An arginine on one strand of the target accepts the attentions of four light-chain residues at once, each hydrogen-bonded to it. The target is a HicA family addiction module toxin from an Omnitrophica bacterium, and the binder is an antibody Fv. All structures and binding outcomes here are computed, not measured.

Target: MPPRKPPVLSGRALVKALESLGYQQVSQRGSHVKLKRRYHEGEHTLVVPLHKELDKGTLGSIINRLKKYIPEETILEALQRHK

Starting binder: VH: DVQLQESGPSLVKPSQTLSLTCSVTGDSVSYGAWSWIRKFPGNRLEYMGYVLGYGYVDYNPSLKSRISITRDTSKNQYYLDLNSVTTEDTATYYCANANPNYWGQGTLVTVSA VL: DIVLTQSPATLSVTPGNSVSLSCRASQSEDIFVHWYQQKSHESPRLLIKATTELMSGIPSRFSGSGSGTDFTLSINSVETEDFGMYFCQQNYGPATTFGGGTKLEIK

Backbone model:
Amino acid sequence: MPPRKPPVLSGRALVKALESLGYQQVSQRGSHVKLKRRYHEGEHTLVVPLHKELDKGTLGSIINRLKKYIPEETILEALQRHK
Amino acid sequence: DVQLQESGPSLVKPSQTLSLTCSVTGDSVSYGAWSWIRKFPGNRLEYMGYVLGYGYVDYNPSLKSRISITRDTSKNQYYLDLNSVTTEDTATYYCANANPNYWGQGTLVTVSA
Amino acid sequence: DIVLTQSPATLSVTPGNSVSLSCRASQSEDIFVHWYQQKSHESPRLLIKATTELMSGIPSRFSGSGSGTDFTLSINSVETEDFGMYFCQQNYGPATTFGGGTKLEIK
Repeated sequence: MPPRKPPVLSGRALVKALESLGYQQVSQRGSHVKLKRRYHEGEHTLVVPLHKELDKGTLGSIINRLKKYIPEETILEALQRHK
Repeated sequence: DVQLQESGPSLVKPSQTLSLTCSVTGDSVSYGAWSWIRKFPGNRLEYMGYVLGYGYVDYNPSLKSRISITRDTSKNQYYLDLNSVTTEDTATYYCANANPNYWGQGTLVTVSA
Repeated sequence: DIVLTQSPATLSVTPGNSVSLSCRASQSEDIFVHWYQQKSHESPRLLIKATTELMSGIPSRFSGSGSGTDFTLSINSVETEDFGMYFCQQNYGPATTFGGGTKLEIK
């Protein structure tokens, strides 16, 4: 697969992308929203800072965690659609 | 804008499979999450489950043994199959996106002998 | 599962007055609650997302508040178009659940 670059996006845009991947907003503390996706015998939880623009390190870390559960191309399509 | 519309039988006999179709326009079923929700007589809502555009499903545990949600991206549709229905499955069935802010109009399904 | 208990089951109000609708979660702190309105012969619509976020196109007389296990939907100066059913919802627990609903009706 060719190398792919995630788009620049806000925390709120990332939340919308995650919702399209089956994550649901479950709680918030300050500027950080917790999302959860239920799957067969467990769940996966993510915390997204609601910054107007996510830094590359934060976004990259979230993508790496998502790749455990979701194909990378599917993740990148969702991010691009919601940027 | 996104529109969802339910179709299928309005009357199903006990022990049969209830099968409904949701037709989606204004967005592609290949992306996002697509859900089924039902409202019982007496106004109780139950979230039944969803299918993701790439095919992954998540079901309400109370229905897991009887429910199947699938999609057909070429028709831009997704489906509900609920097996072994009883009169307690009589409800208005809605299709909706997963967080649901776009809902179909709902279709009443009566389960009766 | 997290049970959401809505009260009262029915709330009668004269248009122009303000009301508060209650949703109580059986457990969990710091969860979000989402609020839906369903008028007669219509589909539900999302009013408030994530406890406090008013959805686009929803009149500003609606607001959401709460924390811990207690959540409130407030309607300032109820209008005749506001009568109908109101449901709260949570996604924190093992299954998504809705509250039993509050019927808002004309007094």

Numbering runs sequentially along each chain. Binder residues are marked heavy or light, and unmarked residues are the target's. The arginine is Arg38. Nearby, light Phe32 lies along the strand from Gln25 to Gln28, while heavy CDR2 covers Leu21, Gly22, Ile70 and Thr74. The starting binder is the first lead.

Light Gly93→Asp is predicted to have little effect on binding. The glycine's backbone hydrogen bond to Arg38 goes, and the new carboxylate sits near the like charge of Glu43. Heavy Tyr59 and Pro61 pick up contacts with Arg38, perhaps compensating. The lead is unchanged.

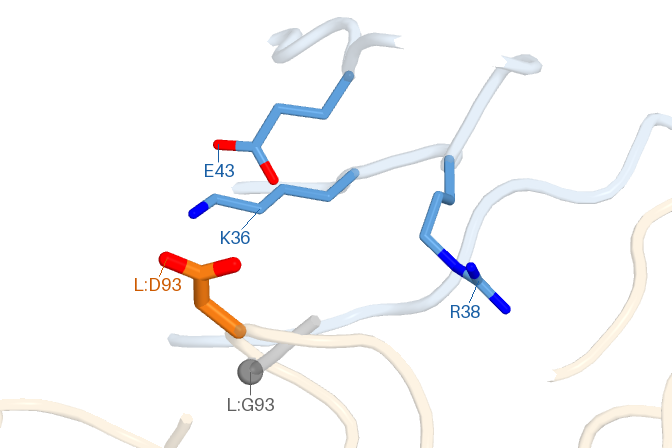
Light Gly93→Asp near Lys36, Arg38 and Glu43, with the old side chain gray, the new one orange and target residues blue. In every panel, a dashed line is a polar contact in that particular model; the description keeps to bonds found in a majority of the models.

The light Ile31→His mutant is expected to grip the target about as tightly as the current lead. Either side chain only grazes Val26 and Ser27, so probably little depends on it. The isoleucine stays.

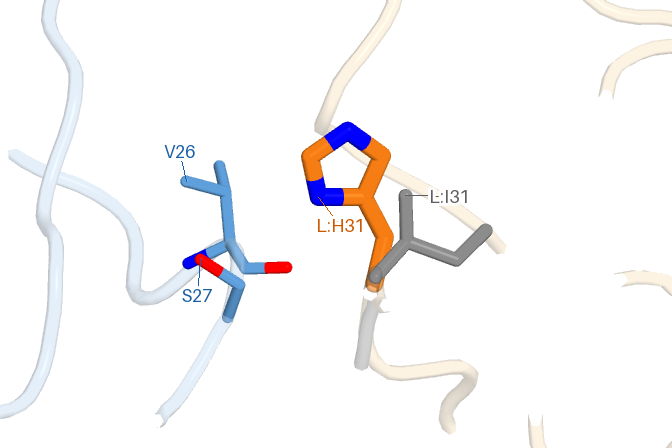
Light Ile31→His beside Val26 and Ser27.

With heavy Tyr54→Ser, the binder is predicted to bind worse. The tyrosine rests on Ile70 and Thr74 and hydrogen-bonds to Arg37, whereas the mutant cannot be placed reliably on the target. Serine keeps a hydroxyl but presumably lacks the reach and surface for either job.

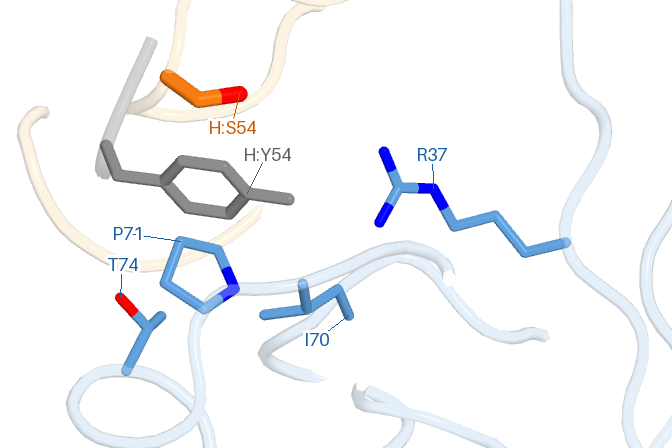
Heavy Tyr54→Ser with Arg37, Ile70, Pro71 and Thr74.

Where light Thr96→Pro is made, computed affinity is roughly preserved. Proline gives up the threonine's hydrogen bond to Arg38 and merely brushes that residue and Gln24. The bond seems dispensable, but the change is not kept.

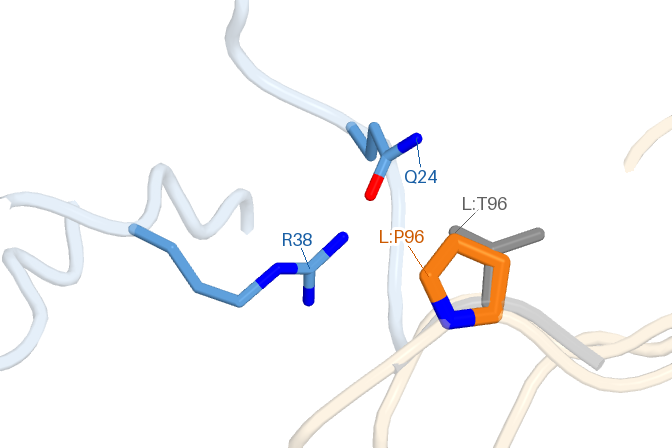
Light Thr96→Pro near Gln24 and Arg38.

Predicted affinity after heavy Leu52→Asn stands below that of the current lead. Leucine fits against Leu21 and Gly22, and without it no convincing complex forms. Asparagine is similar in size but polar, which suggests that this patch prefers a hydrocarbon partner.

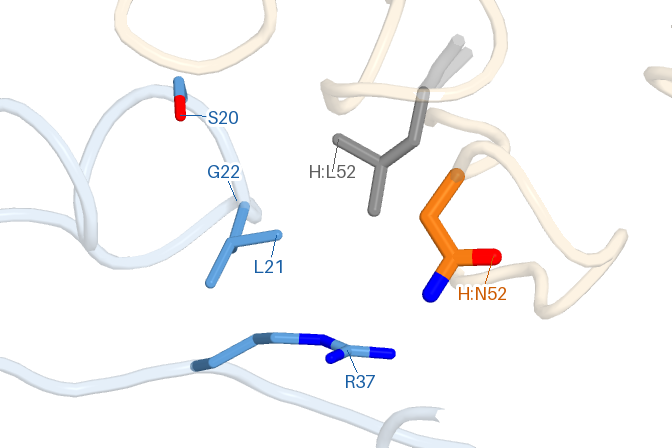
Heavy Leu52→Asn with Ser20, Leu21, Gly22 and Arg37.

The heavy Tyr56→Pro mutant is predicted to bind more avidly than the current lead. Tyrosine lies against Arg37 and Tyr39, while proline scarcely reaches Arg37. Elsewhere, light Phe32 gains contact with Val33 and light Asn91 loses its hydrogen bond to Gln24. These contacts do not readily explain the gain, though proline may steady the end of CDR2. This mutant becomes the lead.

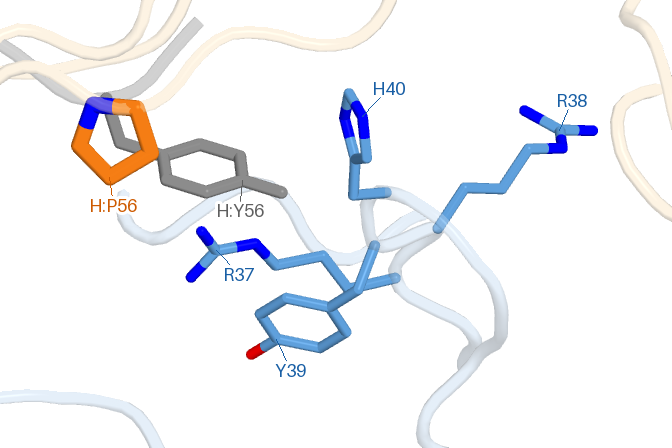
Heavy Tyr56→Pro beside Arg37, Arg38, Tyr39 and His40.

Heavy Leu52→Arg with light Tyr92→Asn greatly weakens predicted binding. The pair removes the leucine from Leu21 and Gly22 and the tyrosine ring from Val26, leaving no dependable binding geometry. Both changes trade packing surface for polar groups, and their shares of the loss cannot be separated.

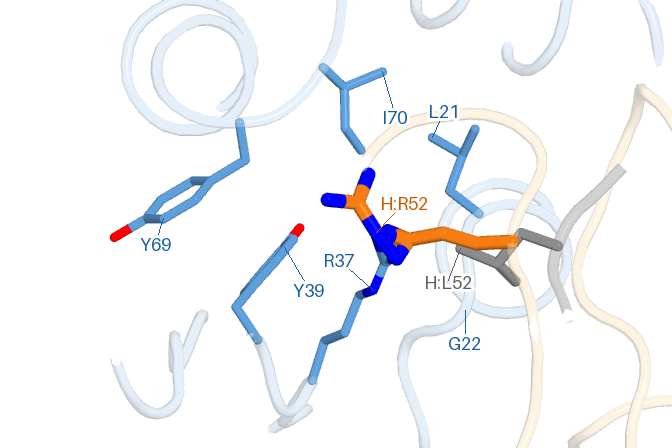
Heavy Leu52→Arg with Leu21, Gly22, Arg37 and Tyr39.

The heavy Pro56→Arg form is expected to grip the target far less tightly, and its position on the target is uncertain. A long, flexible cation replaces a compact ring next to Arg37, so charge repulsion and a looser loop are both plausible causes. Proline stays.

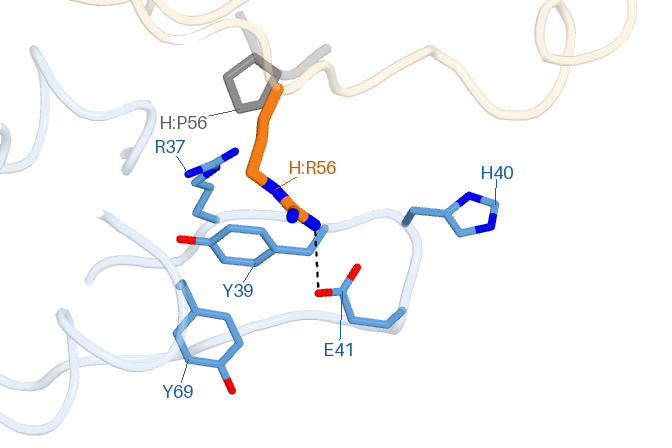
Heavy Pro56→Arg near Arg37, Tyr39, His40 and Glu41.

If heavy Ala33→Arg is made, the binder is predicted to bind better. Alanine hardly reaches Ser20, but arginine extends across Gly22 and Gln24 and hydrogen-bonds to the Gly22 backbone. Heavy Asp58 also gains a salt bridge to Arg38, heavy Tyr54 bonds to the Leu21 backbone, and light Asn91 regains Gln24. The long side chain appears to fill unused space, and it joins the lead.

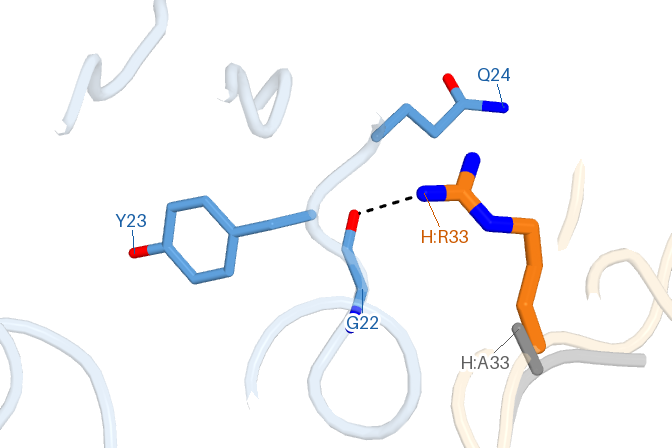
Heavy Ala33→Arg with Gly22, Tyr23 and Gln24.

Where heavy Tyr50→Trp and heavy Asp58→Tyr are combined, computed affinity falls steeply. Both rings at heavy position 50 make only glancing contact. Heavy Tyr58 still rests on Arg38 but cannot form the aspartate's salt bridge. That loss is a likely cause, although the pair does not isolate it.

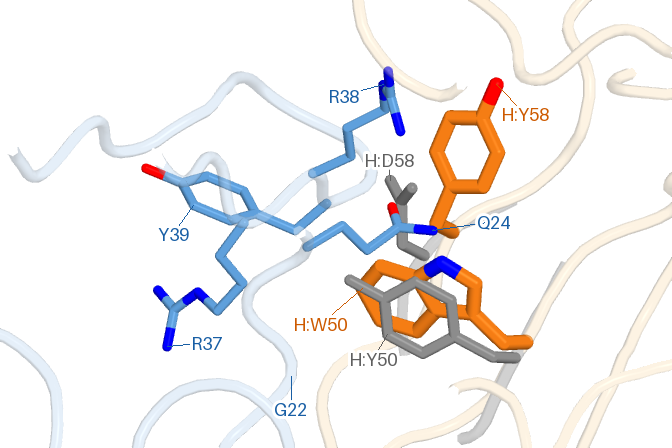
Heavy Tyr50→Trp and Asp58→Tyr near Gly22, Arg37 and Arg38.

Predicted affinity after heavy Tyr31→Gln, Tyr54→Gly and Asn99→Gly stands below the current lead's. The glutamine bonds to Arg81 but loses the tyrosine's packing and its bonds to Ser20 and His82. Heavy Gly54 abandons Leu21, Ile70, Thr74 and Arg37, and heavy Leu52 slips off Leu21. Heavy position 99 is marginal either way. Losing the two rings probably matters most.

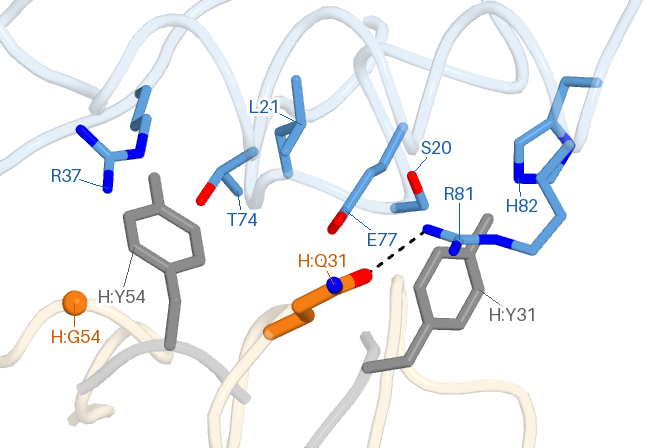
Heavy Tyr31→Gln and Tyr54→Gly with Ser20, Leu21, Arg37, Thr74 and Arg81.

The mutant with heavy Ser30→Arg and light Pro94→Leu is expected to bind more avidly than the current lead. The contacts do not show why. The arginine, like the serine, has no steady partner in this model, the leucine keeps the same backbone bond to Arg38, and heavy Tyr31 loses Ser20 and His82. Both changes are carried forward.

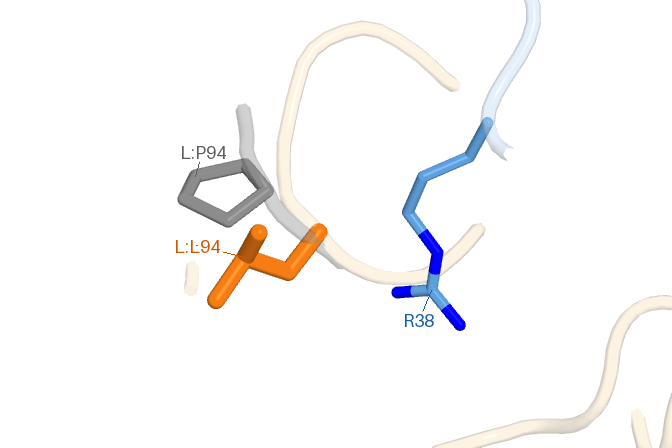
Light Pro94→Leu beside Arg38.

Heavy Gly32→Tyr with heavy Tyr54→Phe sharply weakens predicted binding. The new tyrosine adds contacts with Ser20 and Arg81. The phenylalanine still covers Leu21, Ile70 and Thr74 but, lacking a hydroxyl, loses the bonds to Arg37 and the Leu21 backbone. Light Asp30 also loses its salt bridge to Arg29. Either the missing hydroxyl or strain from replacing a glycine could outweigh the new contacts.

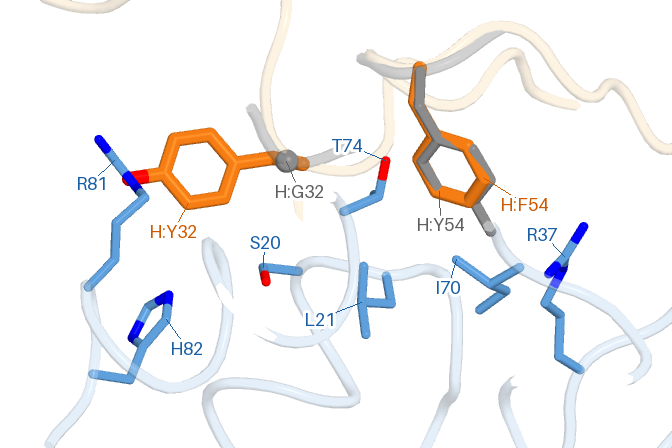
Heavy Gly32→Tyr and Tyr54→Phe with Ser20, Leu21, Arg37, Ile70 and Arg81.

The form carrying heavy Gly32→Arg and light Leu94→Tyr is expected to grip much less tightly. The arginine does no more than skim Ser20, as glycine does, and the tyrosine exchanges a backbone hydrogen bond to Arg38 for packing against it. Both mutants that enlarge heavy Gly32 fare badly, hinting that the loop needs glycine, but each carries a second change.

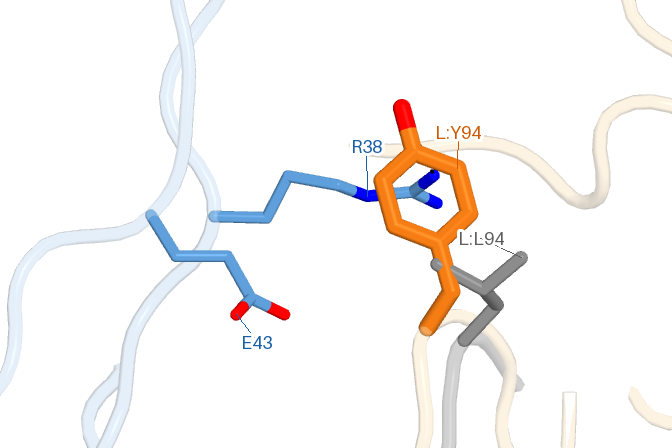
Light Leu94→Tyr near Arg38 and Glu43.

With heavy Arg33→His, heavy Leu52→Glu and light Leu94→Trp, the binder is predicted to bind far worse, and no trustworthy arrangement emerges. In the lead, these positions hold Gln24 and the Tyr23 backbone, Leu21 and Gly22, and Arg38, respectively. Histidine is shorter than arginine, glutamate brings charge to a nonpolar patch, and tryptophan adds bulk, so any of them could contribute.

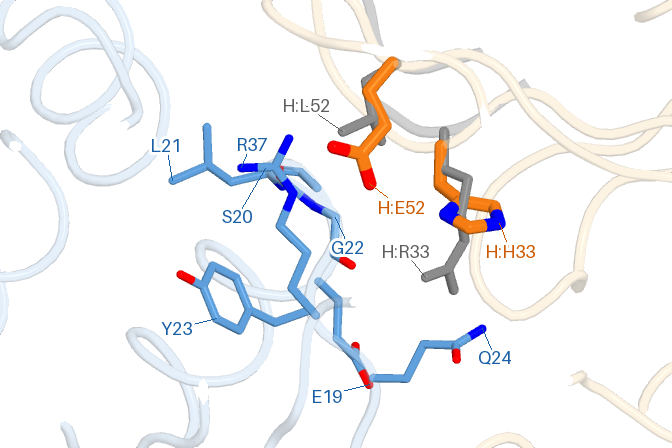
Heavy Arg33→His and Leu52→Glu, laid onto the earlier design's pose, with Leu21, Gly22, Tyr23 and Gln24.

Where heavy Tyr50→Trp, light Asn91→Ser and light Thr96→His are made together, computed affinity climbs. The tryptophan only brushes Arg37, and the histidine has no steady partner. The asparagine merely rests on Gln24, whereas serine bonds to Gln24 through its own backbone and also to the backbone of Gln25. Light Ile31 now pairs backbones with Val26, and light Asp30 trades Arg29 for Lys34. The smaller serine may let the light chain settle against the strand, though no change is tested alone. All three enter the lead, and the tryptophan's presence points further to heavy Asp58→Tyr as the cause of the earlier loss.

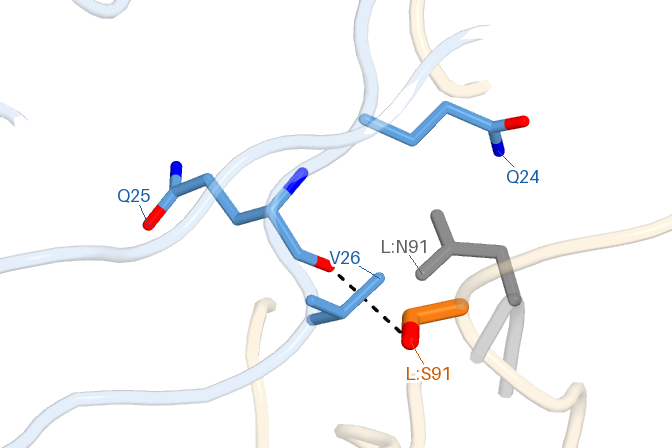
Light Asn91→Ser with Gln24, Gln25 and Val26.

Predicted affinity after heavy Leu52→Phe stands far below that of the current lead. Leucine's fit on Leu21 and Gly22 gives way to a complex that cannot be modelled with confidence. Phenylalanine is also nonpolar, so, taken with the polar replacements, the result suggests that both shape and chemistry matter here. The leucine stays.

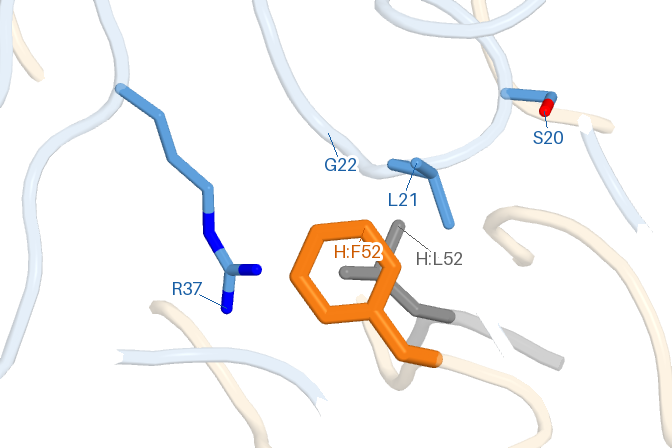
Heavy Leu52→Phe with Ser20, Leu21, Gly22 and Arg37.

The best design overall carries heavy Ser30→Arg, Ala33→Arg, Tyr50→Trp and Tyr56→Pro, with light Asn91→Ser, Pro94→Leu and Thr96→His. It is predicted to bind far better than the starting binder, and its interface is modelled with confidence. In this complex, heavy Arg30 does find a partner, forming a salt bridge with Glu77.

Final binder: VH: DVQLQESGPSLVKPSQTLSLTCSVTGDSVRYGRWSWIRKFPGNRLEYMGWVLGYGPVDYNPSLKSRISITRDTSKNQYYLDLNSVTTEDTATYYCANANPNYWGQGTLVTVSA VL: DIVLTQSPATLSVTPGNSVSLSCRASQSEDIFVHWYQQKSHESPRLLIKATTELMSGIPSRFSGSGSGTDFTLSINSVETEDFGMYFCQQSYGLAHTFGGGTKLEIK

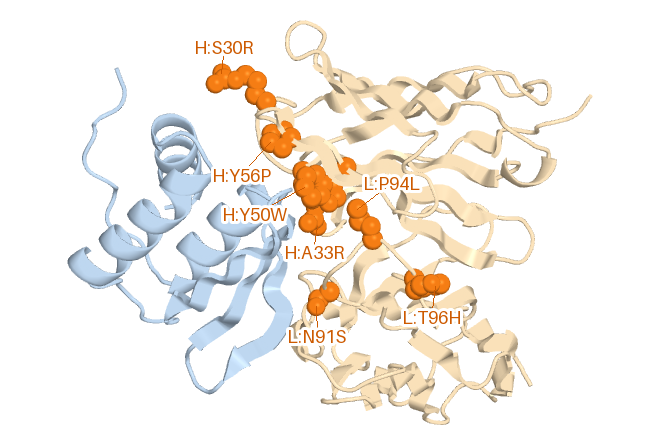
The final complex, with the target pale blue, the binder pale orange and side chains that differ from the start as orange spheres.

The predictions favor a binder that holds both the patch around Leu21 and the strand around Val26. The patch calls for leucine at heavy 52 and tyrosine at heavy 54, whose ring covers Ile70 and Thr74 while its hydroxyl reaches Arg37. Arginine at heavy 33 spans the gap to Gln24, and proline is preferred at heavy 56. Along the strand, the best model uses light Phe32 and Tyr92 for packing, with hydrogen bonds from light Ile31, Phe32 and a small Ser91. Complementary charges surround this core: heavy Asp58 with Arg38, heavy Asp27 with Arg81, heavy Arg30 with Glu77, light Asp30 with Lys34 and light Lys49 with Glu19.

The predictions argue against polar or aromatic replacements at heavy 52, a small residue at heavy 54 and arginine at heavy 56. Less certainly, since these changes come only in combination, they disfavor bulk at heavy 32, aromatic rings at light 94, and losing either the heavy Tyr54 hydroxyl or the heavy Asp58 charge.